Scientist: The target is a bacterial PTS EIIA type-2 domain-containing protein, with this sequence: MSLTQILHPTCIKVPLQGKDKYTVITELIDLLDSNGILQDRDTALEAVIVREQTRSTGIGTGIAIPHGKCKAVKELVMAIGISPEPIDFESVDSKPVTIVILLVSPTDQTGPHIQALARISRLMLDEQFRLSLEHANSAEEVYKLLYKKDSEGTVS

The starting design is a 76-residue minibinder: SLKEIVEEMKDILEEMQMMLTKMRMANNQSGKHSPEAKELAKILDKAEQMVFKMMSMVEKLAKIVEKLEKAEKKNQ

This is the structural model for those sequences.
Amino acid sequence: MSLTQILHPTCIKVPLQGKDKYTVITELIDLLDSNGILQDRDTALEAVIVREQTRSTGIGTGIAIPHGKCKAVKELVMAIGISPEPIDFESVDSKPVTIVILLVSPTDQTGPHIQALARISRLMLDEQFRLSLEHANSAEEVYKLLYKKDSEGTVS
Amino acid sequence: SLKEIVEEMKDILEEMQMMLTKMRMANNQSGKHSPEAKELAKILDKAEQMVFKMMSMVEKLAKIVEKLEKAEKKNQ
Repeated sequence: MSLTQILHPTCIKVPLQGKDKYTVITELIDLLDSNGILQDRDTALEAVIVREQTRSTGIGTGIAIPHGKCKAVKELVMAIGISPEPIDFESVDSKPVTIVILLVSPTDQTGPHIQALARISRLMLDEQFRLSLEHANSAEEVYKLLYKKDSEGTVS
Repeated sequence: SLKEIVEEMKDILEEMQMMLTKMRMANNQSGKHSPEAKELAKILDKAEQMVFKMMSMVEKLAKIVEKLEKAEKKNQ
């Protein structure tokens, strides 16, 4: 799976404006909606919020992957935000989050959703890559960093 | 219903993937070059492949359940 196939460059926000996890999730959902990706903004938002309330998606090392499945999208989509101020996501390592990766998938495409979660986590094992994302100054810079990193793992 | 059970199975597998992700990130922070960390990473790789295989089977179940529901509606 290639993450740049599910991420449009305009669905990256640097910097995030929100100061808590639910505000940031809403901000990224609104970014997807403003790009015409969501068929129903409220349905997508509710799916992600309800999932996050069940159990935190903060995976550690400053990263959260809020996600949900619903009928409001035709295919798996992604949005990314970089926060200049750390956000409490109740992460597993108790550290605040600066990199937020939102996934929204159709209810009948759970396989690609799980593969994206796995792929993101593997890219994020690289500390230098995480630091580069955290210090990025624009959406264009984030997209280029991700494109380069994702392509290194595709061909081996 | 069967459809609800299948959706619950998908939710469980997604949660298992998130747990594996959290463990992988924690293992990477605690000393990724130790023999113990390398062994855990191998176990996590195997568990992840099992989650992918299980999701593939659940997707096949979902298709069968969909066909059963369509057949039931035609008999009504």

Where do they meet?

Colleague: The structures and the changes in binding are all computed, not measured. Binder helix 1 crosses the target's I59, H67 and L117, with acidic residues facing the target's R51, R55 and K69. Binder helix 2 lies against the target's I114, A118 and R122. Each variant is built on, and compared with, the best design so far, our baseline.

Scientist: Is E48→R in helix 2 predicted to be favourable or unfavourable for binding?

Colleague: Strongly unfavourable. E48 forms a salt bridge with target R122 and rests on target A118. Arginine gains a hydrogen bond to target S121 but puts a positive charge beside R122, probably turning attraction into repulsion.

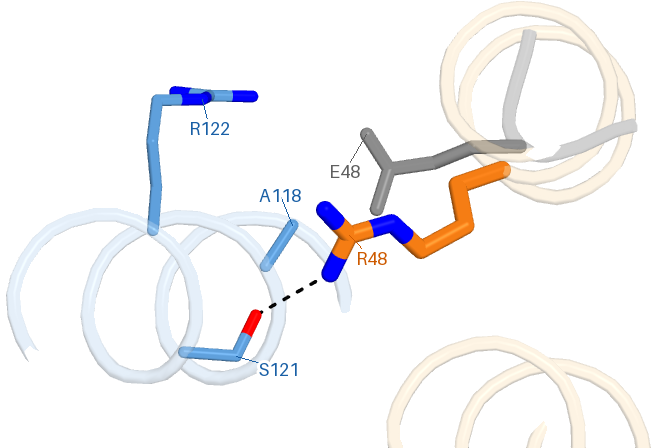
E48→R near target A118, S121 and R122, with the old side chain gray, the new one orange and target residues blue. Each close-up shows one of several predicted models, with close polar atoms joined by dashes; the text follows the consensus of the predictions, so the two can differ.

Scientist: Does E14→R with K22→S, both in helix 1, improve predicted binding?

Colleague: No, it makes it worse. Arginine still lies against target H67 and H113 but loses glutamate's hydrogen bonds to them. Serine gives up lysine's hydrogen bond to the target S56 backbone and hardly reaches target I59 and V92. Either loss could be responsible.

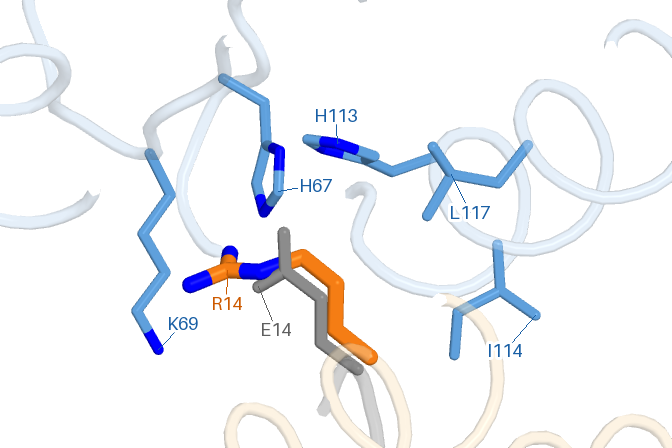
E14→R beside target H67, H113 and I114.

Scientist: Does the variant with M25→F and M57→E enhance modelled binding?

Colleague: No, it reduces it sharply. In helix 1, phenylalanine keeps methionine's contacts with target I59, T61 and M124 and adds I63, S121 and L125. Position 57, in helix 2, has no lasting target contact either way. The contacts don't explain the drop.

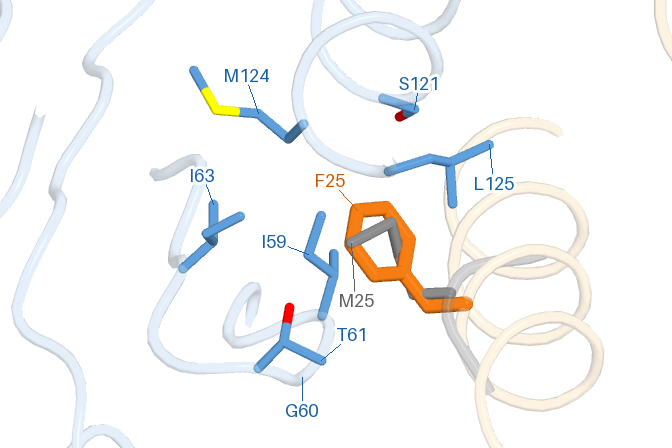
M25→F among target I59, T61, I63, M124 and L125.

Scientist: Would E15→L with F52→L help or hurt?

Colleague: It is predicted to hurt badly. In helix 1, leucine cannot replace E15's salt bridges to target R51 and R55. In helix 2, L52 still meets target I114 and Q115 but misses A118, which the ring reached. Both losses may contribute.

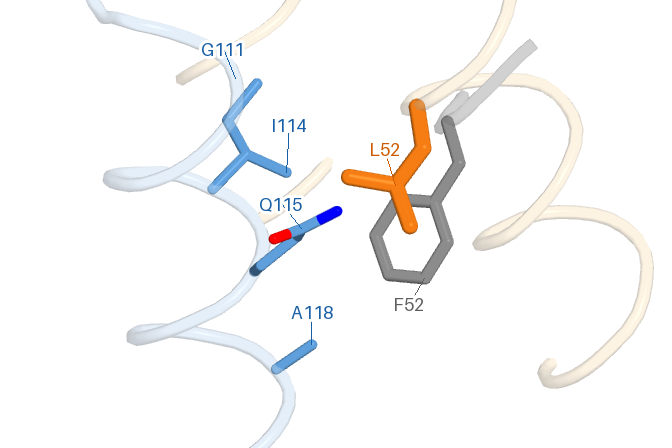
F52→L against target I114, Q115 and A118.

Scientist: How do you rate E15→R together with E59→A?

Colleague: Unfavourable, by prediction. R15 makes no lasting contact, plausibly because the target arginines there repel it. Alanine also removes E59's hydrogen bond from helix 2 to the target G111 backbone, so the effects can't be separated.

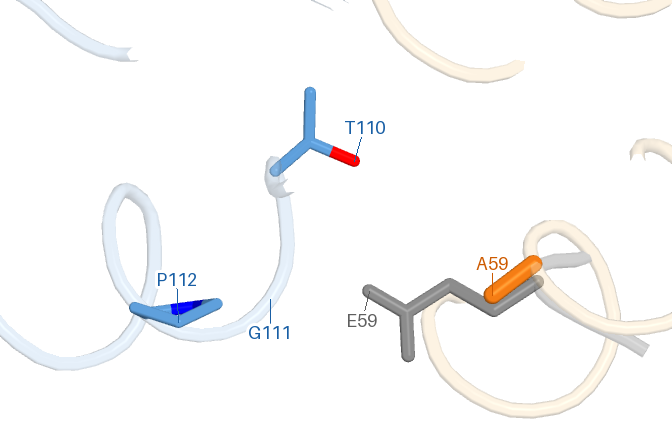
E59→A near target T110, G111 and P112.

Scientist: Does D45→E with E48→A improve things?

Colleague: No, predicted binding is much worse. The longer acid at 45 keeps its salt bridge to target R122, but A48 loses touch with the target. New hydrogen bonds elsewhere don't compensate. Together with E48→R, this suggests that 48 needs its acid.

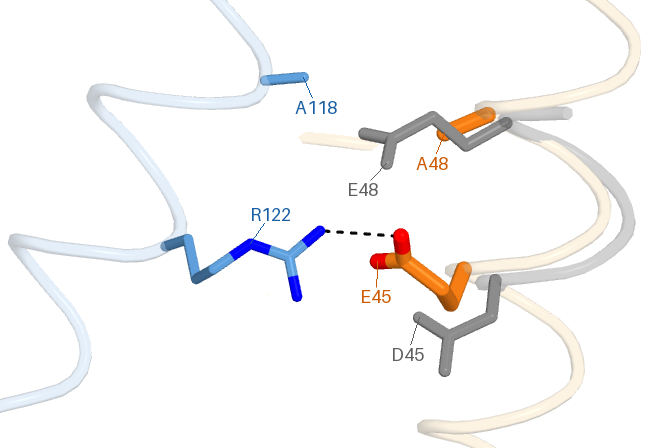
D45→E and E48→A beside target A118 and R122.

Scientist: Does M25→F alone enhance the interaction?

Colleague: No, predicted binding is essentially unaltered, although the ring again spreads onto target I63, S121 and L125. That points to M57→E as the problem in the earlier pair, perhaps because a charge there disturbs the binder's own fold.

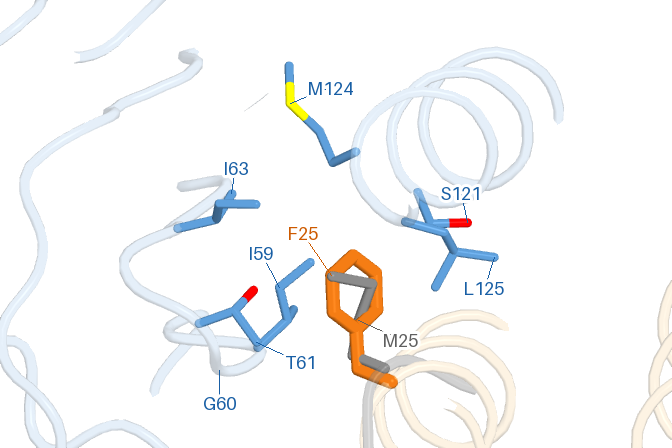
M25→F with target I59, I63, S121, M124 and L125.

Scientist: Would N28→L in helix 1 help or hurt?

Colleague: Hurt, in the model. Both side chains touch target L125, but only asparagine can hydrogen-bond to its backbone, which may make the polar residue the better fit. A new hydrogen bond from binder Q29 to target D93 doesn't offset the change.

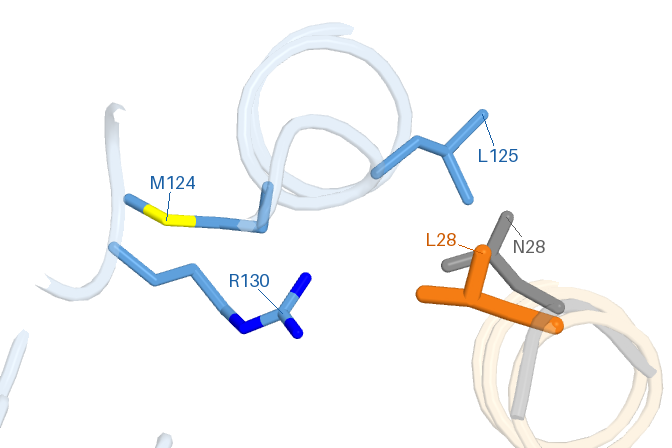
N28→L near target M124, L125 and R130.

Scientist: What is the verdict on T21→I with M25→F?

Colleague: Favourable for predicted binding, so this becomes the baseline. In helix 1, isoleucine keeps threonine's contacts with target I59 and S121 and adds L117, while F25 extends to target S121 and L125. Since M25→F alone is neutral, I21 probably supplies the gain, alone or with F25, by replacing a hydroxyl with hydrocarbon in a greasy patch.

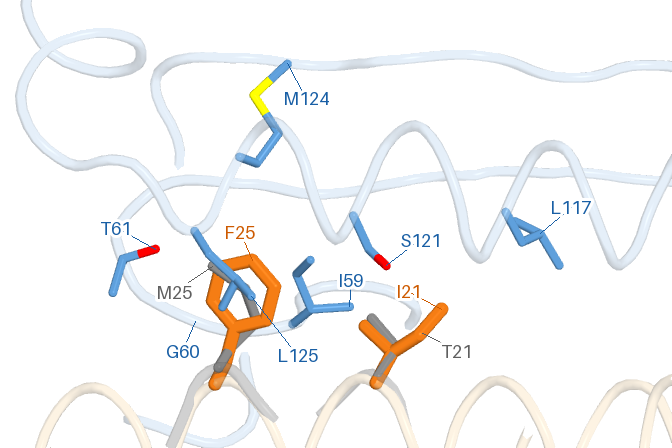
T21→I and M25→F against target I59, L117, S121, M124 and L125.

Scientist: Does I21→M with F52→L improve on that?

Colleague: No, modelled binding is worse. Methionine touches the same target residues as isoleucine, though it is more flexible. L52 again falls short of target A118, and binder N28 loses its hydrogen bond. The shrunken contact at 52 is a suspect, but it isn't isolated.

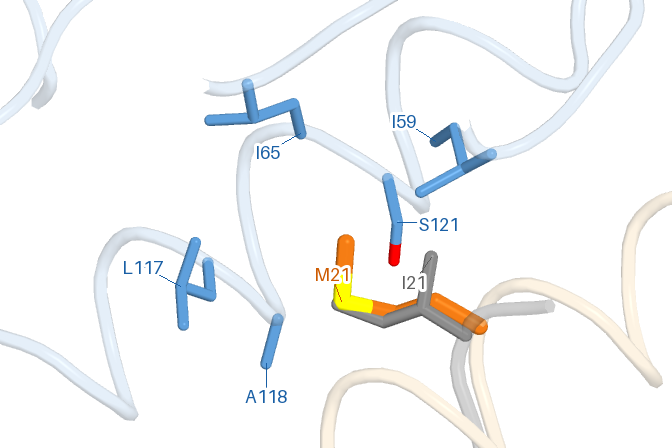
I21→M among target I59, L117 and S121.

Scientist: Does the variant with I5→A and Q17→M, both in helix 1, enhance binding?

Colleague: No, the prediction hardly moves. Position 5 has no regular target contact before or after. Methionine retains Q17's contact with target I114 and adds A118, with no evident benefit. The baseline stays.

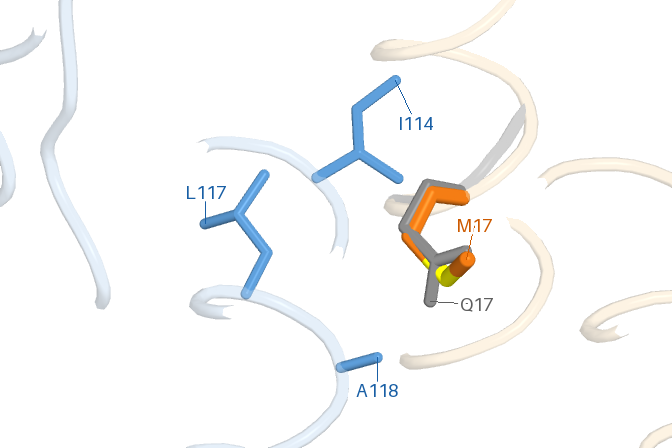
Q17→M beside target I114, L117 and A118.

Scientist: Would E15→T with F52→W help or hurt?

Colleague: It is expected to hurt. Threonine still touches target R55 but forfeits the salt bridges to it and R51. Tryptophan covers the same target residues as phenylalanine. The missing charge is the likelier cause, though the larger ring could also fit less well.

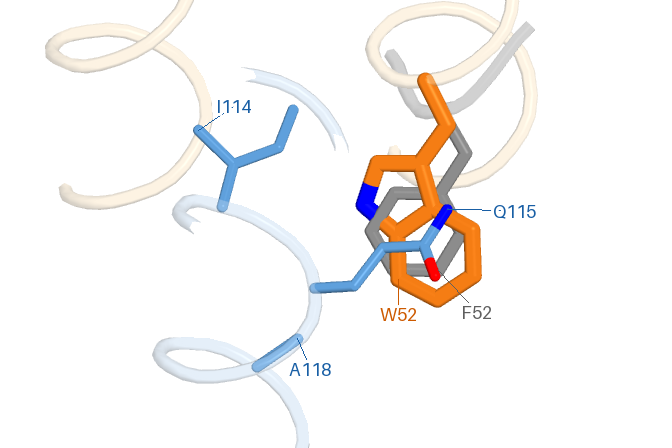
F52→W against target I114, Q115 and A118.

Scientist: Is F25→D favourable or unfavourable?

Colleague: Neither; it looks neutral in the model, and F25 stays. Aspartate abandons the ring's hydrophobic contacts and sits near the target's acidic D93, yet it touches target G60 and hydrogen-bonds to T61. Those may compensate, or this position may simply contribute little.

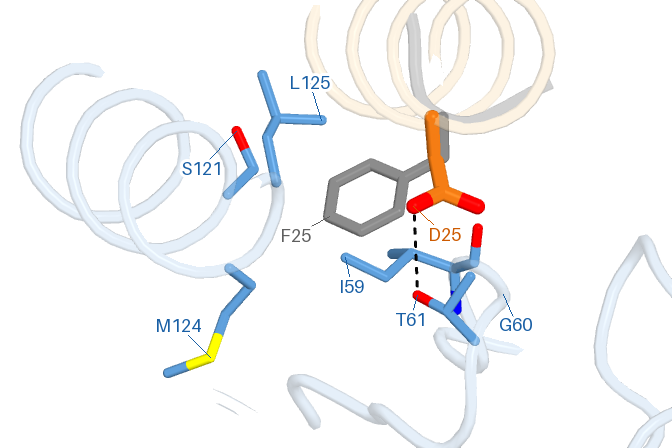
F25→D near target I59, G60, T61 and M124.

Scientist: Does M18→S with E59→Q improve the interaction?

Colleague: No, it weakens predicted binding. M18, in helix 1, nestles against target T57, H67 and L117, whereas serine only grazes R51 and H67, probably leaving a gap. Q59 also loses the hydrogen bond to target G111, so the blame may be shared.

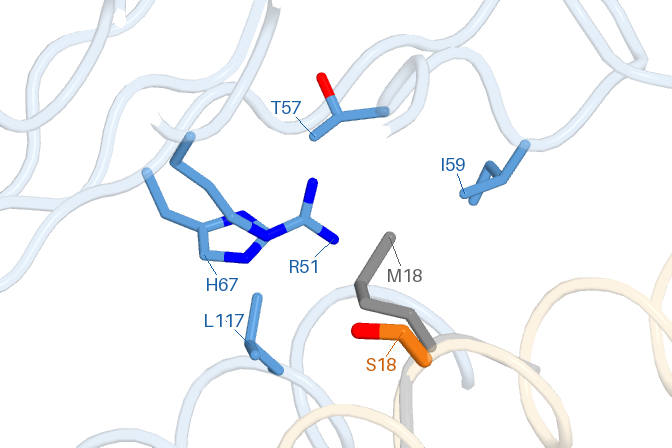
M18→S among target R51, T57, H67 and L117.

Scientist: Does the K10→E variant, in helix 1, enhance binding?

Colleague: Yes, it enhances predicted binding and becomes the baseline. Glutamate keeps the contact with target T110 but loses lysine's hydrogen bond to the target T107 backbone. Binder M55 gains contact with target G111, while binder N28's hydrogen bond disappears, so that bond isn't indispensable. An acid may suit the nearby target K69 better, but E10 forms no salt bridge, so this is only an inference.

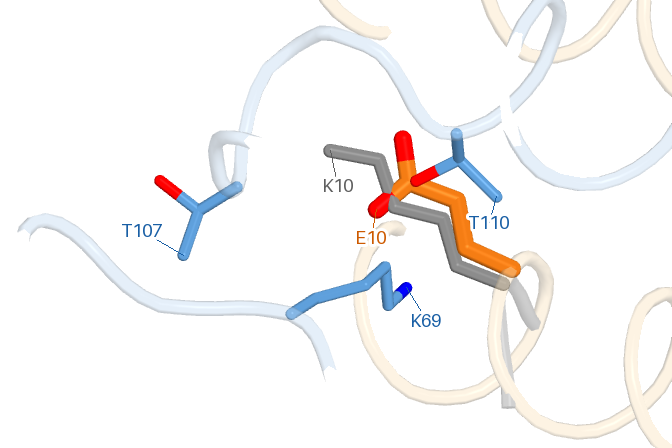
K10→E near target K69, T107 and T110.

Scientist: Would Q17→E with R24→M help or hurt?

Colleague: Neither, really, according to the prediction. E17 keeps target I114 and adds A118. In helix 1, M24 removes a positive charge beside target R122 and leans on that residue instead of L125. Relieving the apparent repulsion brings no net gain in this pair, and the baseline stands.

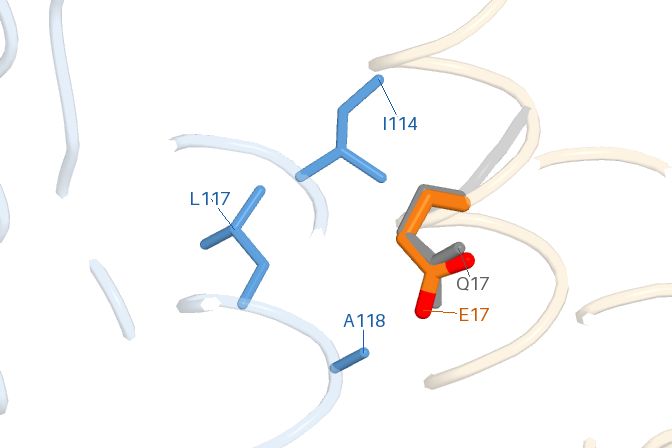
Q17→E beside target I114, L117 and A118.

Scientist: Which design comes out best overall?

Colleague: The one carrying K10→E, T21→I and M25→F. Its predicted binding is far better than the starting design's, with a confidently modelled interface: SLKEIVEEMEDILEEMQMMLIKMRFANNQSGKHSPEAKELAKILDKAEQMVFKMMSMVEKLAKIVEKLEKAEKKNQ

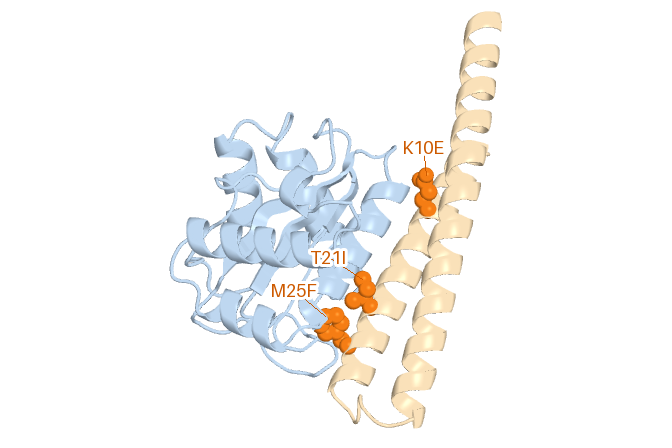
The final complex, with the target pale blue, the binder pale orange and side chains that differ from the start as orange spheres.

Scientist: So what does this target want from a binder?

Colleague: The predictions favour a hydrophobic centre flanked by acids. The centre has binder I21 against target I59 and L117, M18 against target H67 and L117, and F52 across target I114, Q115 and A118. Among the acids, binder E48 joins D45 at target R122, E15 faces target R55, and glutamate beats lysine at 10.

They also favour keeping binder E14, K22, N28 and E59 for their polar side chains, although the evidence for 14, 15, 18, 22, 52 and 59 comes only from paired mutations. Binder positions 17 and 25 look tolerant, and extra contacts there bring no clear gain by themselves. Avoid positive charges facing the target's arginines at 15 and 48, smaller side chains at 18 and 52, and probably a charge at 57, even though it lies outside the interface.